User: A methionine sits in a loop of my target, a MoaD/ThiS family protein, just after a run of charged residues. How does this nanobody meet it?

Target: MQWQVTIDDDVQKIDLPKGSTASDLVNRLKLHPDGLLVVTDEEKMRPIPLISKLPDMPIRIILVASGG

Starting nanobody: QVQLVESGGGSVQAGGSLRLSCAASGYTRSLYQKGWFRQAPGKEREGVAALLDLLDKIYYADSVKGRFTVSLDNAKNTVYLQMNSLKPEDTALYYCAASRKLSYRAFLESNYKYWGQGTQVTVSA

A model of the two together, with the target as the first chain:
């Protein structure tokens, strides 16, 4: 199954098994899960918990700075 | 392109209240972090309040905590700052700011790419 994933302005298409979680997506992209949000890519974005299955729709990852 | 326009400034006696508005227009979808800053004459600009809605976090400067409240109307793309129990020390030019990045350092100005022109608040003794 393929998802459209946007990180900042970079749009990618990512193939993962049906039923994959937000954590599976983050791991596939080799990102650190403790510094980001996975959200639905829609007008009113909704957070997707890392343990939750990815919905069949565009996904957005938002990086969160903890230091700086 | 994003534009931020502040309104609601004015003059008020100490103890009074004002409500500032910041209307955002343009491509606002990814403005994840919004903030209010202020600058008094001869002083550095300082953070007042910040809203990180996707993280359910709101930050206030200690000097305004309990008196000021920030809120968001997503339908209108408008951020509000309700200012109660105003003091002469609150006199400043108030700026709305926004960022396409999320940071727990909510008052770090370099994180905010978009800024309004400012609205003046004057509090008489």
């Amino acid at each position: 199954m393929q998802w459209q994933v946007t990180i900042d302005d970079d749009v990618q298409k990512i193939d993962l098994p049906k039923g994959s979680t937000a954590s599976d997506l983050v791991n596939r992209l080799k990102l650190h899960p403790d510094g980001l949000l996975v959200v639905t890519d829609e007008e009113k974005m909704r957070p997707i918990p890392l343990i939750s299955k990815l919905p069949d729709m565009p996904i957005r990852i938002i990086l969160v700075a903890s230091g700086g | 392109q994003v534009q931020l326009v502040e309104s609601g400034g004015g003059s008020v006696q100490a103890g009074g209240s004002l409500r500032l508005s910041c209307a955002a227009s343009g491509y606002t979808r990814s403005l994840y972090q919004k903030g209010w800053f202020r600058q008094a004459p001869g002083k550095e600009r300082e953070g007042v309040a910040a809203l990180l809605d996707l993280l359910d976090k709101i930050y206030y400067a200690d000097s305004v905590k309990g008196r000021f409240t920030v809120s968001l109307d997503n339908a209108k793309n408008t951020v509000y700052l309700q200012m109660n129990s105003l003091k002469p020390e609150d006199t400043a030019l108030y700026y709305c700011a926004a960022s396409r990045k999320l940071s727990y350092r909510a008052f770090l100005e370099s994180n905010y790419k978009y800024w309004g022109q400012g609205t003046q608040v004057t509090v008489s003794a």

Reply: All structures and binding effects here come from a prediction model, not from laboratory measurement. Numbering is sequential along each chain, with no antibody scheme.

That methionine, Met45, touches binder Tyr32 in CDR1 and Leu54 in CDR2. Binder Arg29 forms a salt bridge with target Asp41, and binder Leu55 rests on target Leu37. In CDR3, Leu102 covers target Ile62 and Val64, its backbone hydrogen-bonded to that of target Ala65.

User: What does K101R+L102F do?

Reply: It is predicted to be deleterious. Binder Lys101 has no stable partner in the parent, while Leu102 is well seated. The new design cannot be placed reliably on the target, so contacts cannot show which change is responsible.

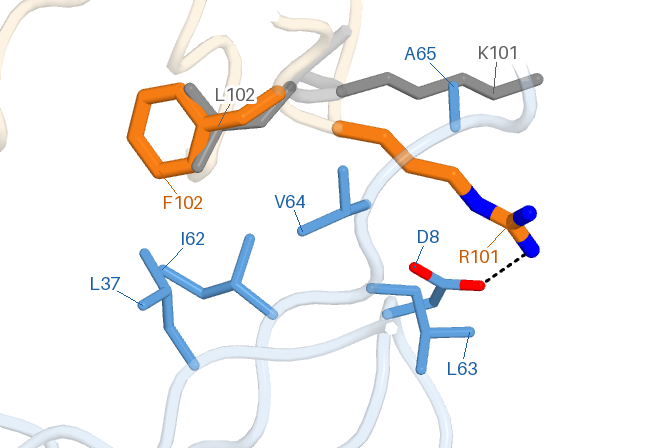
K101R+L102F near target Ile62, Leu63 and Val64, with old side chains gray, new ones orange and target residues blue. These views use one predicted model apiece and draw its polar contacts as dashes; the text counts only contacts that most of the models share.

User: And R29I?

Reply: The change is predicted to be neutral, so the parent stays. Isoleucine gives up the salt bridge to target Asp41, but touches target Met45 and removes a positive charge near target Arg60. These effects may cancel.

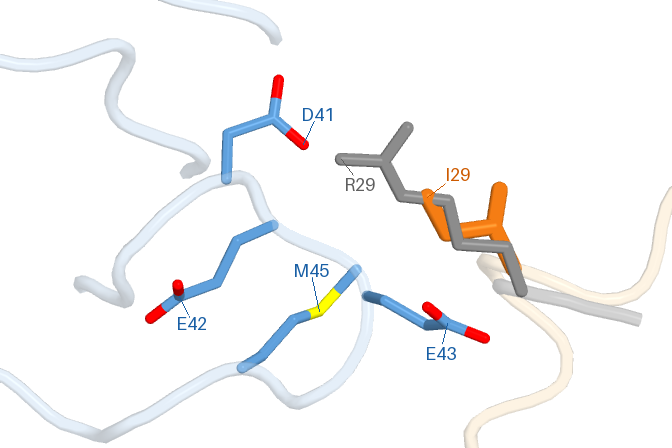
R29I beside target Asp41 and Met45.

User: What about L54V+K101R?

Reply: This is a far better predicted binder and becomes the parent. Val54, though smaller than leucine, reaches target Pro47 and Ile62 as well as Met45. Arg101 lies against target Leu63, where lysine has no steady contact. CDR1 also engages target Asp9 through Tyr27 and Ser30. The nanobody may settle more snugly, though neither change can be credited alone.

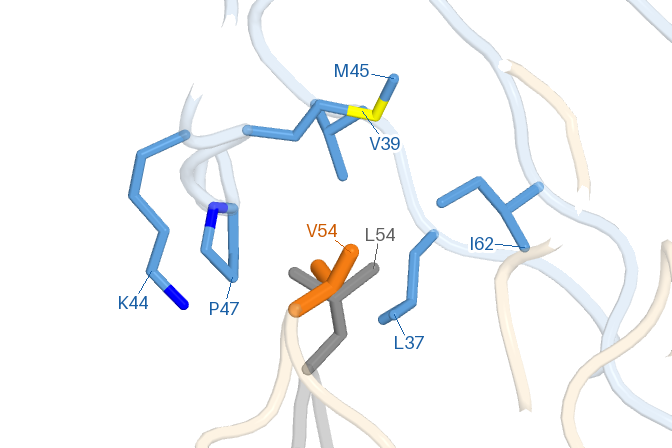
L54V among target Met45, Pro47 and Ile62.

User: How does L102I fare?

Reply: It is predicted to be harmless, but is not kept. Isoleucine loses target Leu37 while retaining Ile62 and the backbone hydrogen bonds to Leu63 and Ala65, which may be enough.

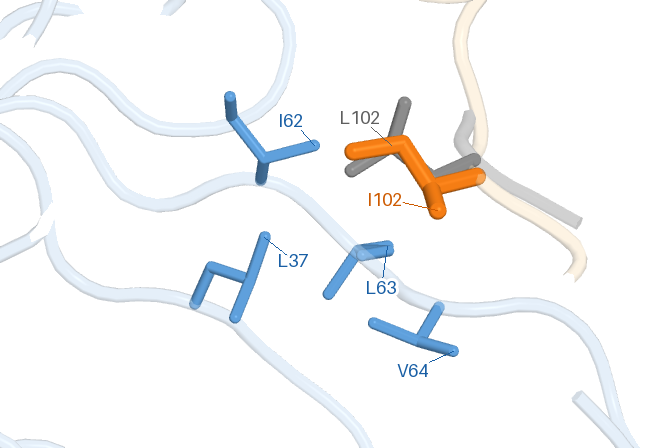
L102I near target Leu37, Ile62 and Leu63.

User: S30Y?

Reply: That is expected to hurt badly. Binder Ser30 hydrogen-bonds to target Asp9 and Arg60, whereas tyrosine yields no dependable binding arrangement. Its ring is probably too bulky for this spot.

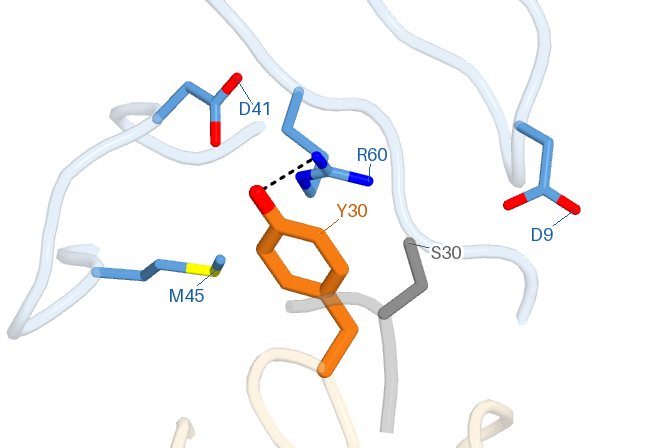
S30Y near target Asp9 and Arg60.

User: And S30N?

Reply: This one is predicted to be neutral, and Ser30 stays. Asparagine only grazes target Asp8 and Asp9, so serine's hydrogen bonds appear dispensable. That supports size as tyrosine's problem.

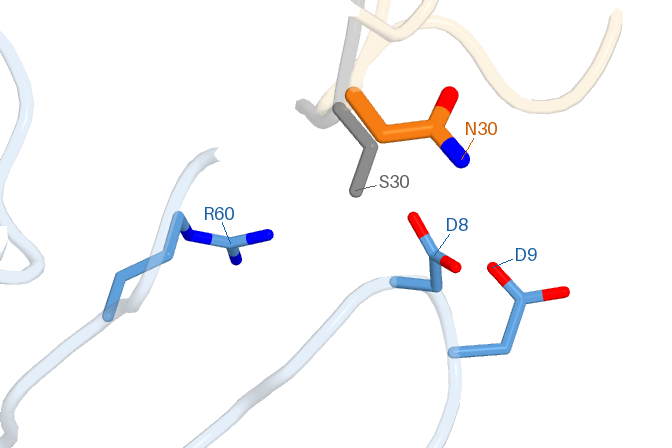
S30N beside target Asp8, Asp9 and Arg60.

User: What happens with Y27H+S30G+R101V?

Reply: The design underperforms the parent in silico. Binder positions 27 and 30 both let go of target Asp9, and Val101 merely brushes target Leu63 and Ala65. Several loosened contacts may add up, but their shares are unknown.

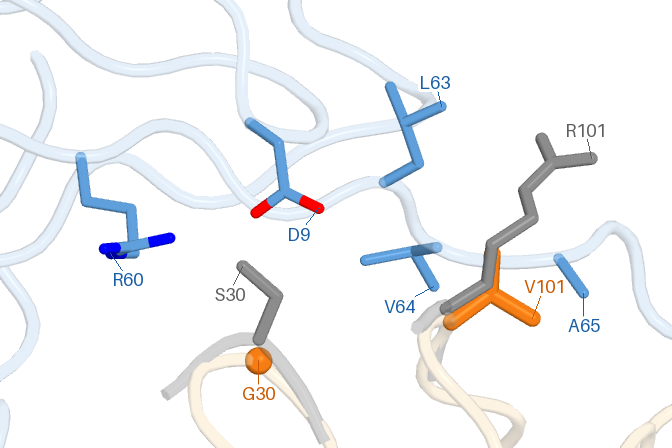
R101V and S30G with target Asp9, Arg60 and Leu63.

User: D53Y+N111K?

Reply: The pair is predicted to be harmful. Binder Asp53 holds target Lys44 through a salt bridge and a backbone hydrogen bond, and tyrosine keeps neither. Binder Lys111 sits closer against target Ala65, and binder Arg101 gains a salt bridge to target Asp8, apparently without making up the difference.

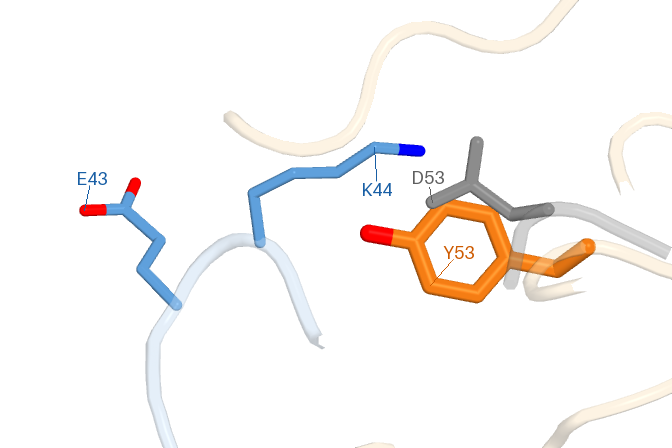
D53Y beside target Glu43 and Lys44.

User: How about S30Y+L55I?

Reply: It is a much poorer predicted binder. No reliable complex emerges, so the fate of binder position 55's contact with target Leu37 is unknown. S30Y alone does similar damage, leaving little to conclude about L55I.

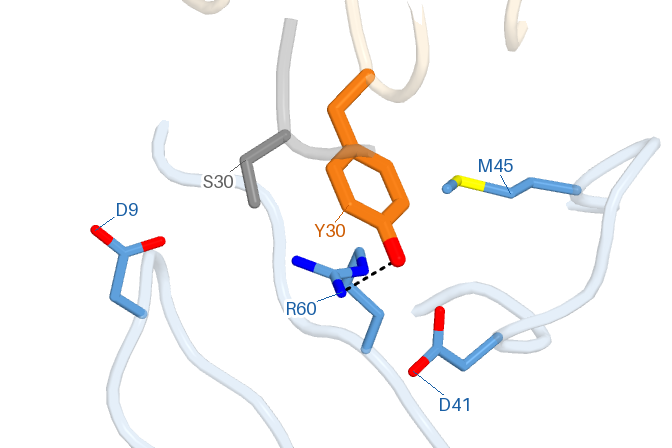
S30Y with target Asp9, Met45 and Arg60.

User: And Y27L+Y104F+L108V?

Reply: Together they are predicted to be harmless, though the parent stands. Binder Leu27 loses target Asp9, and binder Val108 loses a faint contact with target Gly68. Phenylalanine at 104 keeps tyrosine's contact with target Val64 and adds Gly68, suggesting that the hydroxyl is unnecessary.

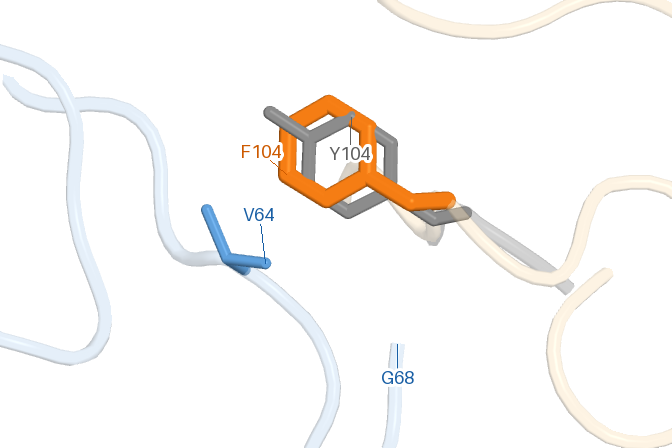
Y104F near target Val64 and Gly68.

User: What does Y27N+D56Q do?

Reply: It is expected to hurt. Binder Asn27 replaces ring packing against target Asp9 with a hydrogen bond, while uncharged Gln56 loses aspartate's salt bridge to target Lys44. CDR2 also loses its backbone hydrogen bond to that lysine and its contact with target Pro47, so a loosened loop is a plausible cause.

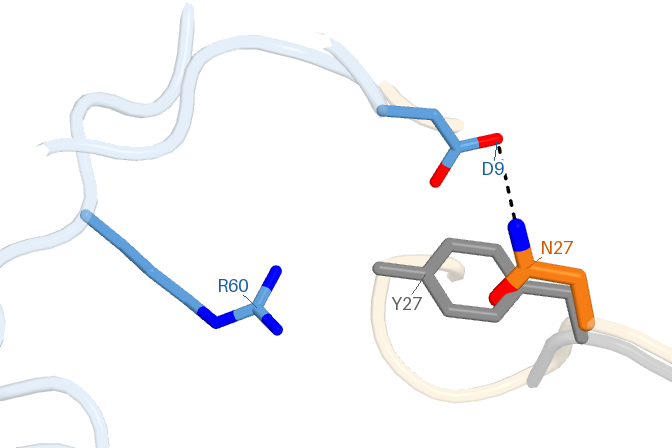
Y27N near target Asp9 and Arg60.

User: Y104R?

Reply: Arginine there is predicted to be deleterious. The parent's ring lies on target Val64, whereas the flexible, charged replacement finds no lasting partner, perhaps because this surface is nonpolar.

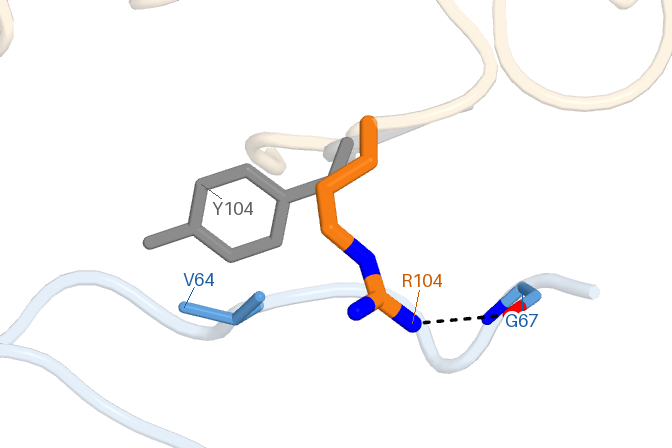
Y104R beside target Val64 and Gly67.

User: And Y104I?

Reply: It also underperforms in silico. Isoleucine leaves target Val64 and only skims Gly67, while CDR2 loses contacts with target Lys44 and Ile62. Since phenylalanine appears tolerated, position 104 may need a ring's shape as well as hydrophobicity.

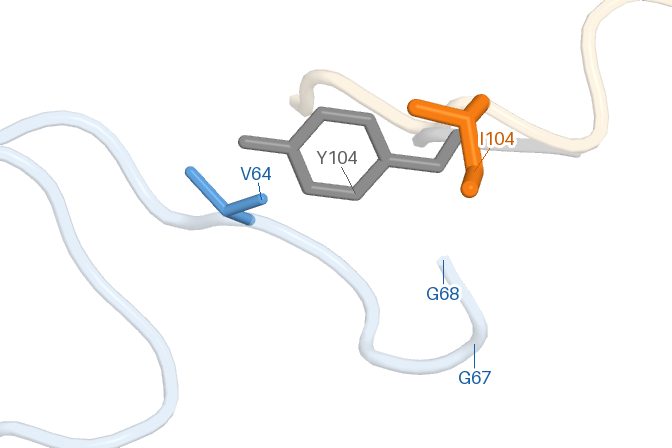
Y104I near target Val64, Gly67 and Gly68.

User: What about R100K?

Reply: The change is predicted to be beneficial, and this design becomes the parent. Both side chains form a salt bridge with target Asp9, and binder Arg105 loses a hydrogen bond to target Gly68. The contacts do not explain the gain.

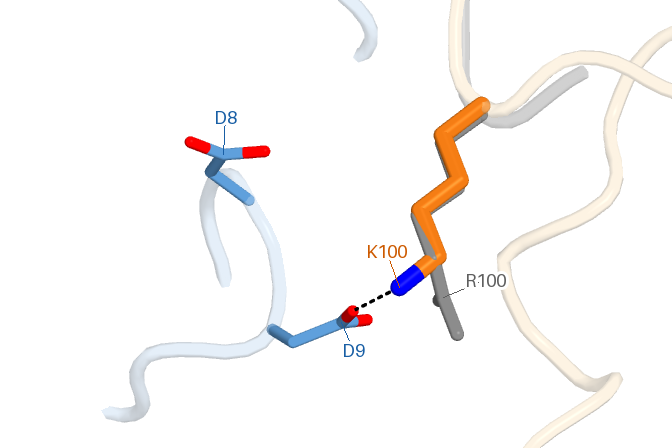
R100K beside target Asp8 and Asp9.

User: N111M?

Reply: It is predicted to be neutral and is not carried forward. Methionine rests against target Ala65, which asparagine hardly reaches, but the added contact brings no evident advantage.

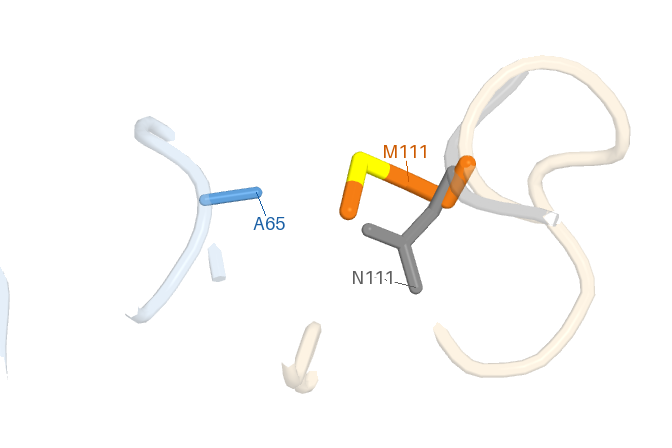
N111M next to target Ala65.

User: How does Y32H+D53P+L102F fare?

Reply: It outperforms the parent in silico and replaces it. Binder His32 still touches target Met45, Arg60 and Ile62, without tyrosine's hydrogen bond to Arg60. Binder Pro53 drops the salt bridge to target Lys44 but keeps the backbone hydrogen bond. Binder Phe102 preserves leucine's contacts and spreads onto target Leu36, Leu63 and Val64, as binder Tyr104 leaves that valine.

Broader hydrophobic coverage may contribute, although no change is isolated. L102F also appears in the poorer K101R+L102F design, so its surroundings probably matter.

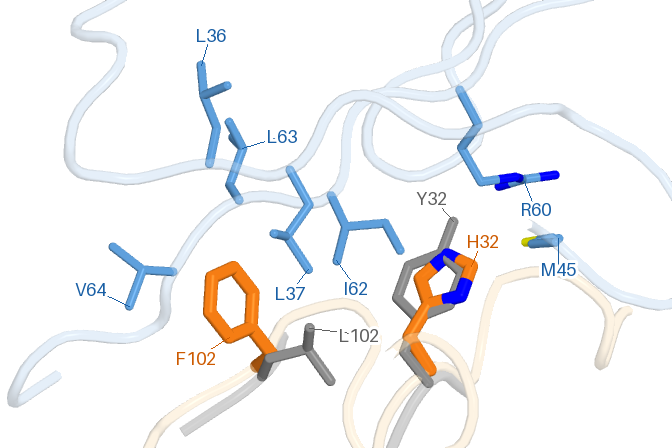
L102F and Y32H among target Leu37, Met45, Ile62 and Val64.

User: Which design is best overall?

Reply: That one, a far better predicted binder than the start, with a confidently modelled interface. It carries Y32H+D53P+L54V+R100K+K101R+L102F.

Final nanobody: QVQLVESGGGSVQAGGSLRLSCAASGYTRSLHQKGWFRQAPGKEREGVAALLPVLDKIYYADSVKGRFTVSLDNAKNTVYLQMNSLKPEDTALYYCAASKRFSYRAFLESNYKYWGQGTQVTVSA

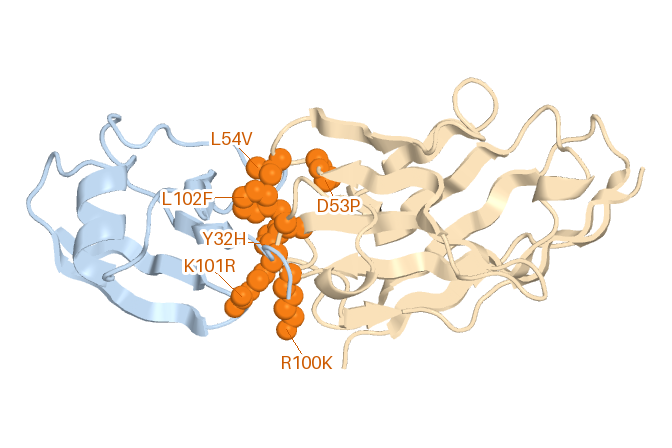
The final complex, with the target pale blue, the binder pale orange and side chains that differ from the start as orange spheres.

User: What does this target want from a binder?

Reply: The predictions favor a hydrophobic center with charged partners around it. Binder position 102 suits a nonpolar side chain over target Ile62, with its backbone paired to target Leu63 and Ala65. A ring at binder position 32 and valine at 54 flank target Met45, while binder Leu55 covers target Leu37. Around them, binder Lys100, Arg101 and Asp56 pair with target Asp9, Asp8 and Lys44, respectively.

They disfavor a bulky ring at binder position 30, arginine or isoleucine in place of the ring at 104, and combinations that cost CDR2 its backbone hydrogen bond to target Lys44.